Editing a minibinder against a DUF1795 protein

The target was a DUF1795 domain-containing protein from Pseudothioclava arenosa.

Target sequence: MPETGAPIPVQTQARIAGGEIVIAAPRGFCVDPKTLRDAPGASFVLFGHCPAMARDPAQPRPSAPVLLSVTLGPEDNLSDSARIKTIAAFFETDIGRATLARSGRTEDVDLIEARSGQGRLLLKIRDRSAPASVAEAQVFWRMITVIEGRIASLSVMPLAENQVSDARQRELLVEFISQIRAVN

Starting binder: MKKSKSEFTKKEIKKAKKEIKKNYKDKKKKVKKLIKAYKKEISKKGSKKGDKPSDKILILRIIYIIMFF

The two are predicted to dock like this:
């Protein structure tokens, strides 16, 4: 056990999918080991802020006050970027919108924007069912894409409402996927 | 066993574990409900025209991946 006040070891990458996939994030974001899940049907990685997680203010600071996460599905022949149109159409349905809410209820979610292109689907979501928390705003952005033959869902979750512009959130999602692809 | 400091800490831990178990149970139920609703929707003859079988599997996968987050 480290002495009182010692920095806590942190990781900037997570190896999931039985070691086949490495998940990385932009500078200043560190893996939260407590929420890490690696299961056959889906894997999940949450990134928090390195200074807080390491108890070390000398750690790199993130460029924005957000959390980042990725969910990665199983590898199969159905995980194809050409199917982004089918996925986008699904999210325009009542059941599709309900899927985007933590409650699973259509009335708790607004799909404010959807943009597709280059094998990526970007969604701006208001989820009214999220628990009240300083760490989570109701409005956030999500990217659906394919990583190494697996469907991936990446999220940028502002710590508070209106602290991070839409453009900045989309830039972070692009940076996030770029970091992941660079290490695979 | 009655320890004033331990009782307070144990009470907080017990509450957190109870809420975690409740959230997991609720999430599994919500996923099953949405999958059932989707299957019902696609079985309507008017809504299935032109659909590929692989699209159904893809959408079920999406529901699972997104909701189980």
């Amino acid at each position: 056990m480290p002495e009182t006040g010692a920095p806590i070891p942190v990781q900037t990458q997570a190896r999931i999918a039985g070691g086949e996939i490495v998940i990385a994030a932009p500078r200043g974001f560190c893996v939260d080991p407590k929420t890490l899940r690696d299961a056959p049907g889906a894997s999940f990685v949450l990134f928090g802020h390195c200074p807080a997680m390491a108890r070390d203010p000398a750690q790199p600071r993130p460029s924005a006050p957000v959390l980042l996460s990725v969910t990665l599905g199983p590898e199969d022949n159905l995980s194809d970027s050409a199917r982004i149109k089918t996925i986008a159409a699904f999210f325009e349905t009542d059941i599709g919108r309900a899927t985007l809410a933590r409650s699973g209820r259509t009335e708790d979610v607004d799909l404010i924007e959807a943009r597709s292109g280059q094998g990526r689907l970007l969604l701006k979501i208001r989820d009214r069912s999220a628990p009240a928390s300083v760490a989570e705003a109701q409005v956030f952005w999500r990217m659906i894409t394919v990583i190494e033959g697996r469907i991936a869902s990446l999220s940028v979750m502002p710590l508070a409402e209106n602290q991070v512009s839409d453009a900045r959130q989309r830039e972070l999602l692009v940076e996030f996927i770029s970091q992941i692809r660079a290490v695979n | 066993m009655k320890k004033s400091k331990s009782e307070f800490t144990k009470k907080e831990i017990k509450k957190a574990k109870k809420e975690i178990k409740k959230n997991y149970k609720d999430k599994k139920k919500k996923v099953k409900k949405l999958i059932k609703a989707y299957k019902k929707e696609i079985s309507k003859k008017g809504s299935k025209k032109g659909d590929k079988p692989s699209d159904k599997i893809l959408i079920l996968r999406i529901i699972y991946i997104i909701m189980f987050f």

All structures and binding outcomes here were computed predictions, not laboratory measurements.

The first candidate combined I62L and F69M. Binder Ile62 sat against target Ile87, Phe90, Phe91 and Ile151, and binder Phe69 against target Phe44 and Met157. With these edits, predicted binding stayed put, so the starting design remained the running best. The pose shifted, with Leu62 losing Ile151 and Met69 losing Phe44. Both replacements were still hydrophobic, which may have cushioned those losses.

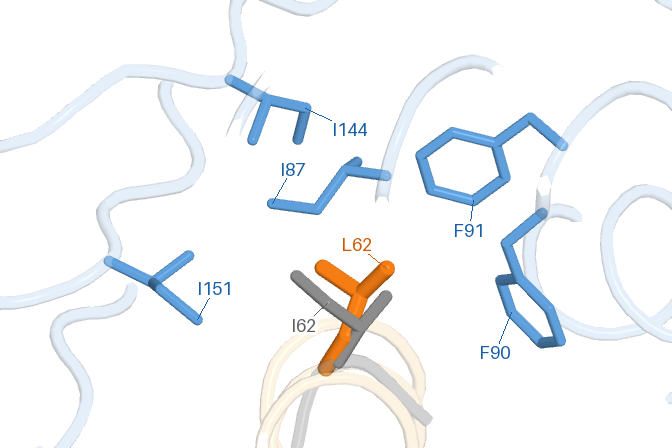
I62L near target Ile87, Phe90 and Phe91, with the old side chain gray, the new one orange and target residues blue. Throughout, dashed lines are the polar contacts of just the one model drawn; the discussion ignores those that don't recur across predictions.

Next came A37Q and I65S. Binder Ala37, in the first helix, grazed target Ile95, while binder Ile65, in the second, lay against target Thr71, Gly73 and Ile151. Relative to the running best, the pair was predicted to bind worse and was dropped. No reliable pose emerged. Small, polar serine may have been unable to replace isoleucine's packing.

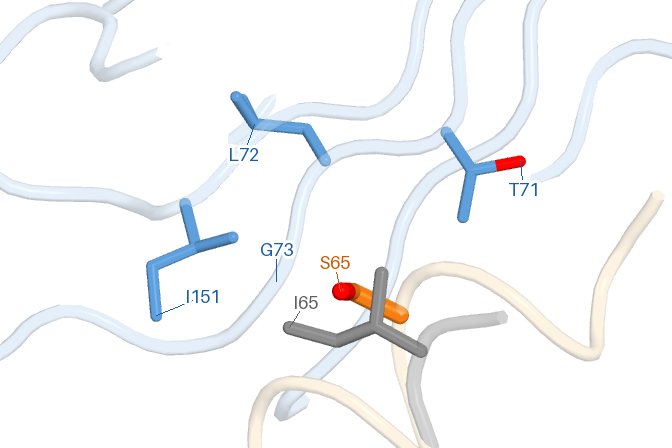
I65S beside target Thr71, Gly73 and Ile151.

K30Y and I63D followed. Binder Lys30 hydrogen-bonded to the backbone of target Arg102 and touched Ser103; binder Ile63 rested on target Phe90. This variant performed worse than the running best in the prediction and could not be placed confidently. Burying a charged aspartate beside an aromatic ring was one plausible cost, and losing the lysine's hydrogen bond another.

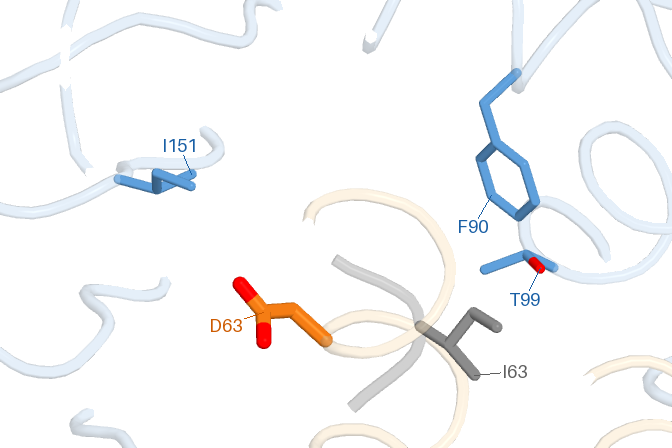
I63D laid onto the earlier pose, near target Phe90 and Thr99.

Y38L and I59V shrank two binder residues that met target Phe90 from different helices. Once they were introduced, modelled binding weakened, and neither was kept. The pose became uncertain. Both new side chains were hydrophobic, suggesting that size and shape also mattered around this ring.

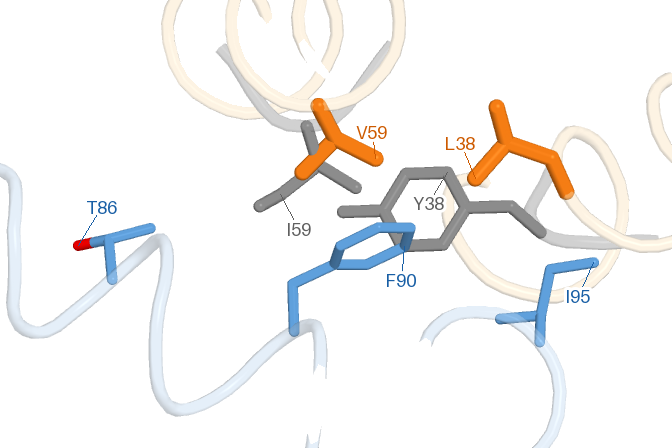
Y38L and I59V around target Thr86, Phe90 and Ile95.

K30L and Y38S replaced the binder lysine bonded to target Arg102 and the tyrosine on target Phe90. Predicted binding went down, with no dependable pose to inspect. Leucine's side chain cannot donate a hydrogen bond and serine covers far less surface than tyrosine, so either could have contributed.

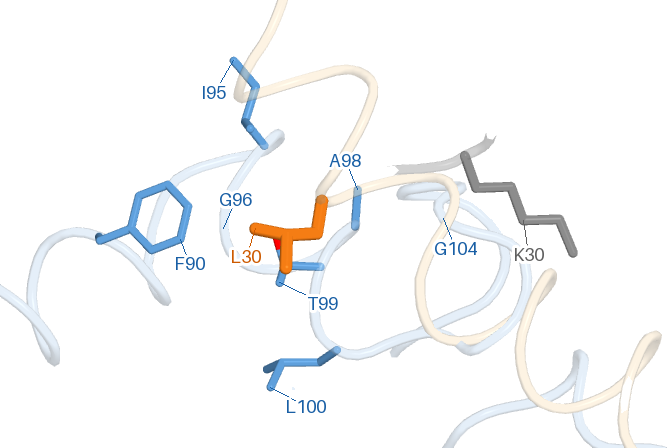
K30L laid onto the earlier pose, near target Ala98, Thr99 and Gly104.

I13Q and F68Y changed binder Ile13, in the first helix, and Phe68, in the tail, neither of which consistently touched the target. The pair was predicted to bind better and became the running best. Gln13 met target Gly48 and hydrogen-bonded to the backbone of His49, while binder Ile20 gained contact with target Phe44. Tyr68 still had no regular partner, making glutamine's amide the likelier explanation, though it was not tested alone.

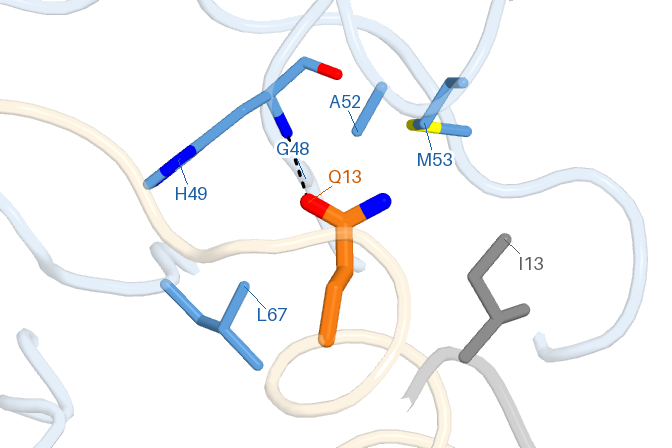
I13Q near target Gly48 and His49, with the old binder laid onto the new pose.

The next candidate carried A37P and R61K. Binder Ala37 brushed target Ile95, and binder Arg61 touched target Pro74 and formed a salt bridge with Asp76. Its computed performance was worse than the running best's. Lys61 kept the bridge and added a hydrogen bond to target Glu75's backbone, but binder Pro37 and Glu41 lost touch with Ile95. Proline, which interrupts helical hydrogen bonding, may have distorted the first helix.

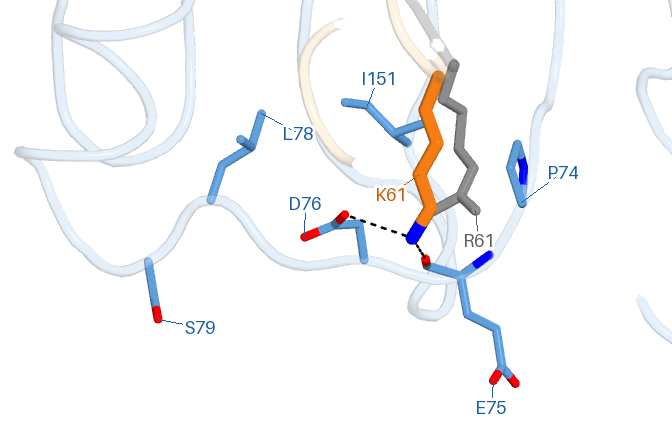
R61K beside target Pro74, Glu75 and Asp76.

R61N and F69T altered that same bridging arginine and binder Phe69, which now only skimmed target Arg142. With both introduced, expected binding stayed about the same, and the running best stood. Asn61 kept target Pro74 but lost the salt bridge, while Thr69 hydrogen-bonded to Arg142. One polar interaction may have offset the other.

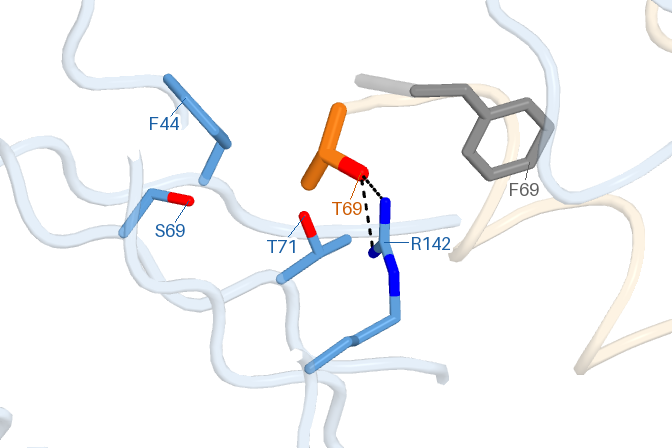
F69T near target Phe44 and Arg142, with the old binder laid onto the new pose.

S6M came with Y38G. Binder Ser6, in the opening loop, lightly touched target His49, Pro62, Ala64 and Pro65; binder Tyr38 covered target Phe90 and Ile95. Predicted binding fell sharply, and the pose was unresolved. Glycine removes the side chain and tends to destabilize helices, making it a plausible culprit.

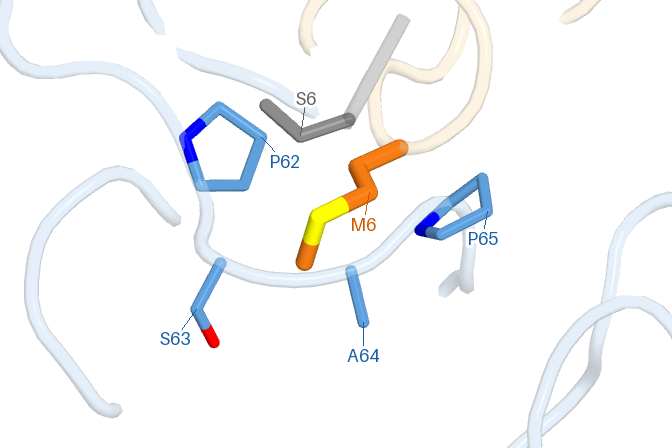
S6M laid onto the earlier pose, near target Pro62, Ala64 and Pro65.

I20V and Y38N edited binder Ile20, nestled against target Phe44, Leu46 and Met157, and again the tyrosine over target Phe90 and Ile95. Relative to the running best, the pair was predicted to bind far worse. No trustworthy pose remained. A shorter valine and a polar asparagine may have weakened two hydrophobic patches at once.

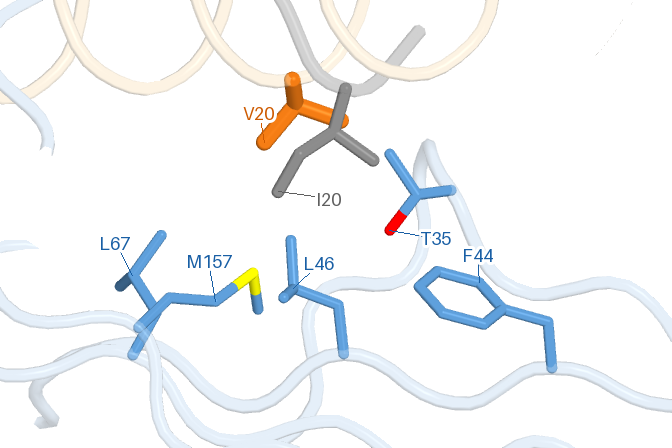
I20V laid onto the earlier pose, near target Phe44, Leu46 and Met157.

E7Y was paired with I65S. Binder Glu7 touched target His49, Pro51 and Pro62 and formed a salt bridge with the target's Arg61; binder Ile65 met target Thr71, Gly73 and Ile151. The modelled variant performed far worse than the running best and had no convincing placement. Losing both a charge pair and nonpolar packing was a likely reason.

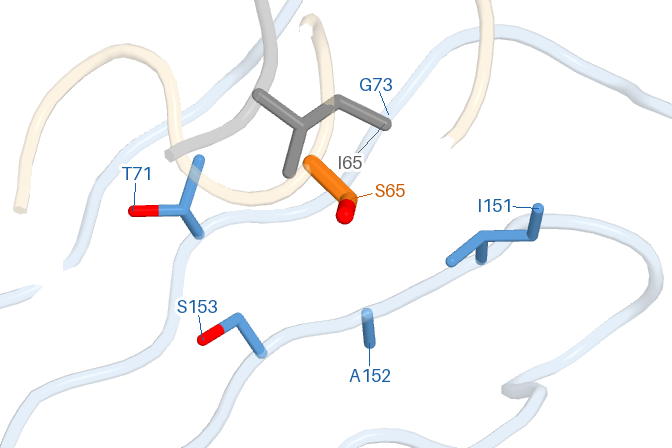
I65S among target Thr71, Gly73, Ile151 and Ser153.

S6N and R61M changed the binder's loosely engaged Ser6 and its arginine bridging to target Asp76. With these in place, computed binding weakened, and both were discarded. Asn6 touched target Ser63 and Ala64, hydrogen-bonding to the former's backbone. Met61 reached target Pro74 and Asp76 but had no charge to offer, a loss that perhaps outweighed the new bond.

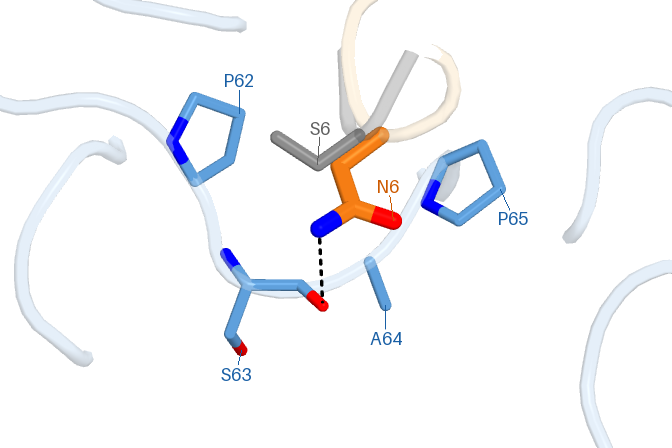
S6N beside target Ser63 and Ala64.

F8L was tried with I62L. Binder Phe8 lay among target His49, Pro65, Val66, Leu67 and Leu159, its backbone bonded to His49; binder Ile62 met target Ile87, Phe90, Phe91 and Ile151. Predicted binding went up, giving a new running best. Leu8 kept the same partners, Leu62 lost Ile151, and binder Ser6 and Glu7 gained packing along the target's Arg61 to Ala64 loop. The smaller Leu8 may have let its neighbours settle, but the contacts did not clearly explain the gain.

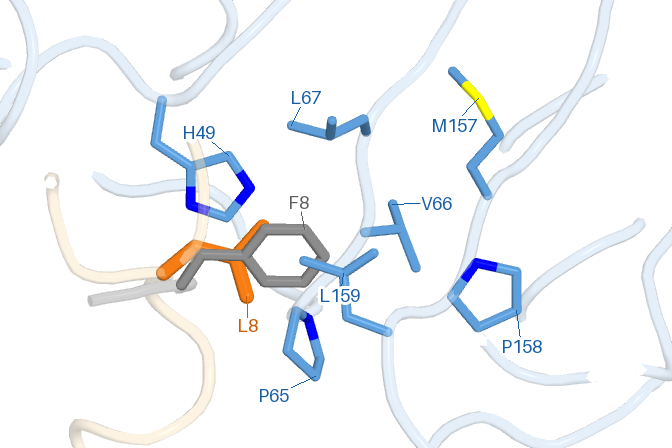
F8L among target His49, Pro65, Val66, Leu67 and Leu159.

Y24R and F69V replaced binder Tyr24, which leaned on target Arg37, and binder Phe69, now against target Ser155 and Met157. The pair was predicted to bind better than the running best and took its place. Arg24 hydrogen-bonded to target Thr35's backbone, despite lying near the similarly charged Arg37. Val69 touched target Phe44 and bonded through its backbone to Arg37. Binder Lys21 and Tyr68 gained hydrogen bonds to target Lys34 and Thr71, respectively. This wider network probably outweighed any repulsion.

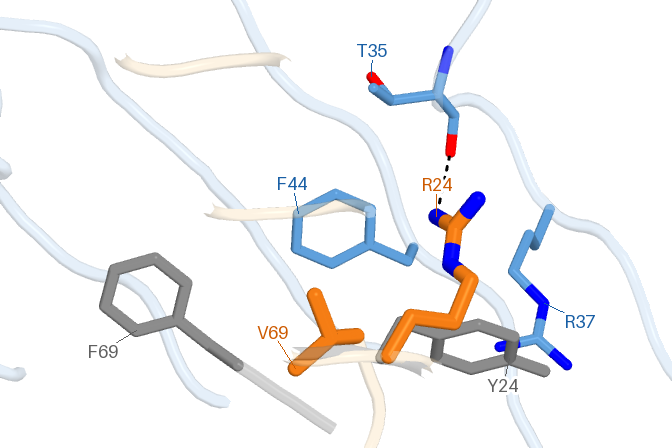
F69V and Y24R near target Thr35, Arg37 and Phe44, with the old binder laid onto the new pose.

K17I and S54K came next. Binder Lys17 touched target Leu46 and formed a salt bridge with Asp32, while binder Ser54 hardly reached target Leu78. The variant fared worse than the running best in the prediction. Ile17 kept both neighbours without the bridge, Lys54 found no lasting partner, and binder Ile20 lost target Phe44. Leaving Asp32 without its countercharge may have been costly.

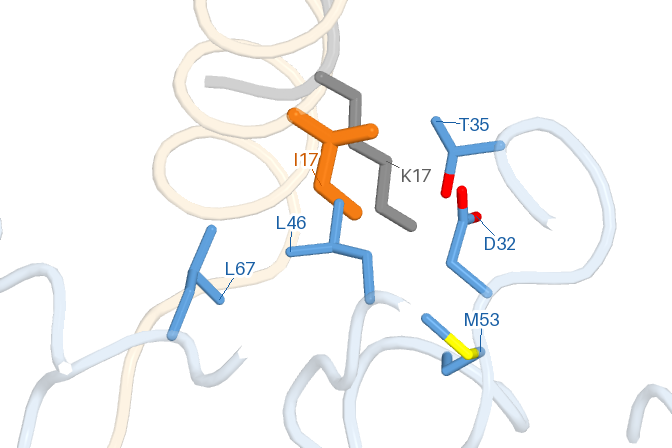
K17I beside target Asp32 and Leu46.

L34Y and V69W enlarged binder Leu34, seated on target Ala98 and Thr99, and binder Val69, beside target Arg37 and Phe44. Once they were introduced, modelled binding weakened greatly. Tyr34 instead bonded to the backbone of target Gly104 and Arg105. Trp69 met target Phe44 and Met157 but lost the Arg37 bond, and binder Lys21 and Ile66 also lost hydrogen bonds. The bulky rings may have displaced the surrounding interface.

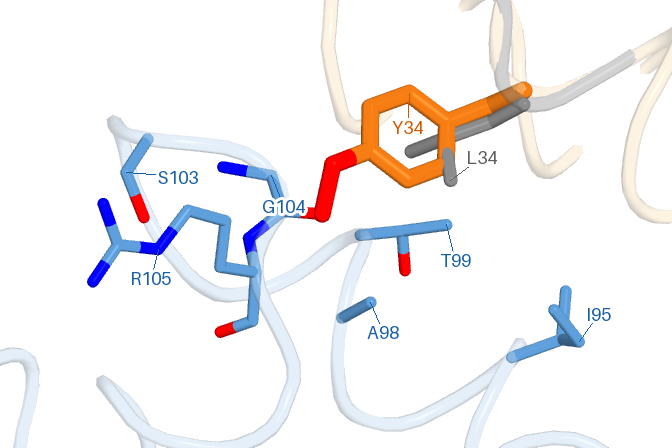
L34Y near target Ala98, Thr99, Gly104 and Arg105.

Q13H and V69D changed binder Gln13, which bonded to target His49 and touched Leu67, and the same terminal valine beside target Arg37 and Phe44. Predicted binding held steady, so neither edit was kept. His13 preserved the bond and traded Leu67 for target Gly48 and Met53, while Asp69 kept Phe44 but lost the Arg37 bond. Gains and losses may have cancelled.

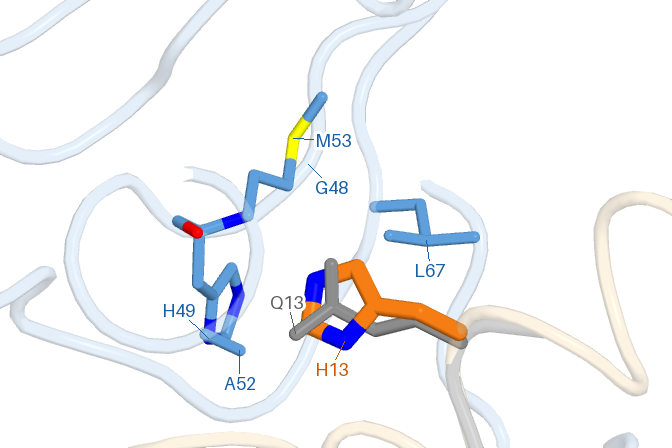
Q13H beside target Gly48, His49 and Met53.

The best design overall carried F8L, I13Q, Y24R, I62L, F68Y and F69V. It was predicted to bind far better than the start, with a confidently modelled interface.

Final binder: MKKSKSELTKKEQKKAKKEIKKNRKDKKKKVKKLIKAYKKEISKKGSKKGDKPSDKILILRLIYIIMYV

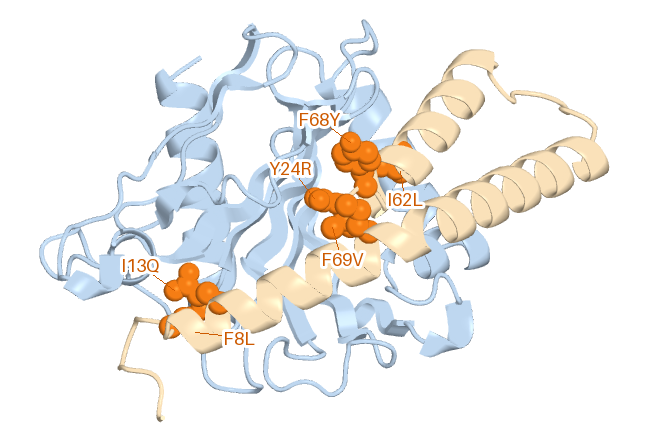
The final complex, with the target pale blue, the binder pale orange and side chains that differ from the start as orange spheres.

Because every edit had a partner, lessons about single positions remained inferences. The predictions favored hydrophobic cover for the target's helical patch from Ile87 to Thr99, supplied by binder Leu34, Tyr38, Ile59, Leu62, Ile63 and Ile66. Binder Leu8, Ile20 and Ile65 extended that packing to target Leu67, Phe44 and Ile151, respectively. Around these, the predictions favored an acidic residue at binder position 7, basic residues at 17 and 61, and side chains able to hydrogen-bond to the target's backbone at 13, 24 and 30. The charge at 61 was dispensable in one pairing, and position 69 accepted varied chemistry.

The predictions went against every candidate that shrank binder Tyr38 or put a small polar residue at 63 or 65. They also disfavored those with proline at 37, with the charge removed at 7 or 17, or with large aromatics at 34 and 69 together.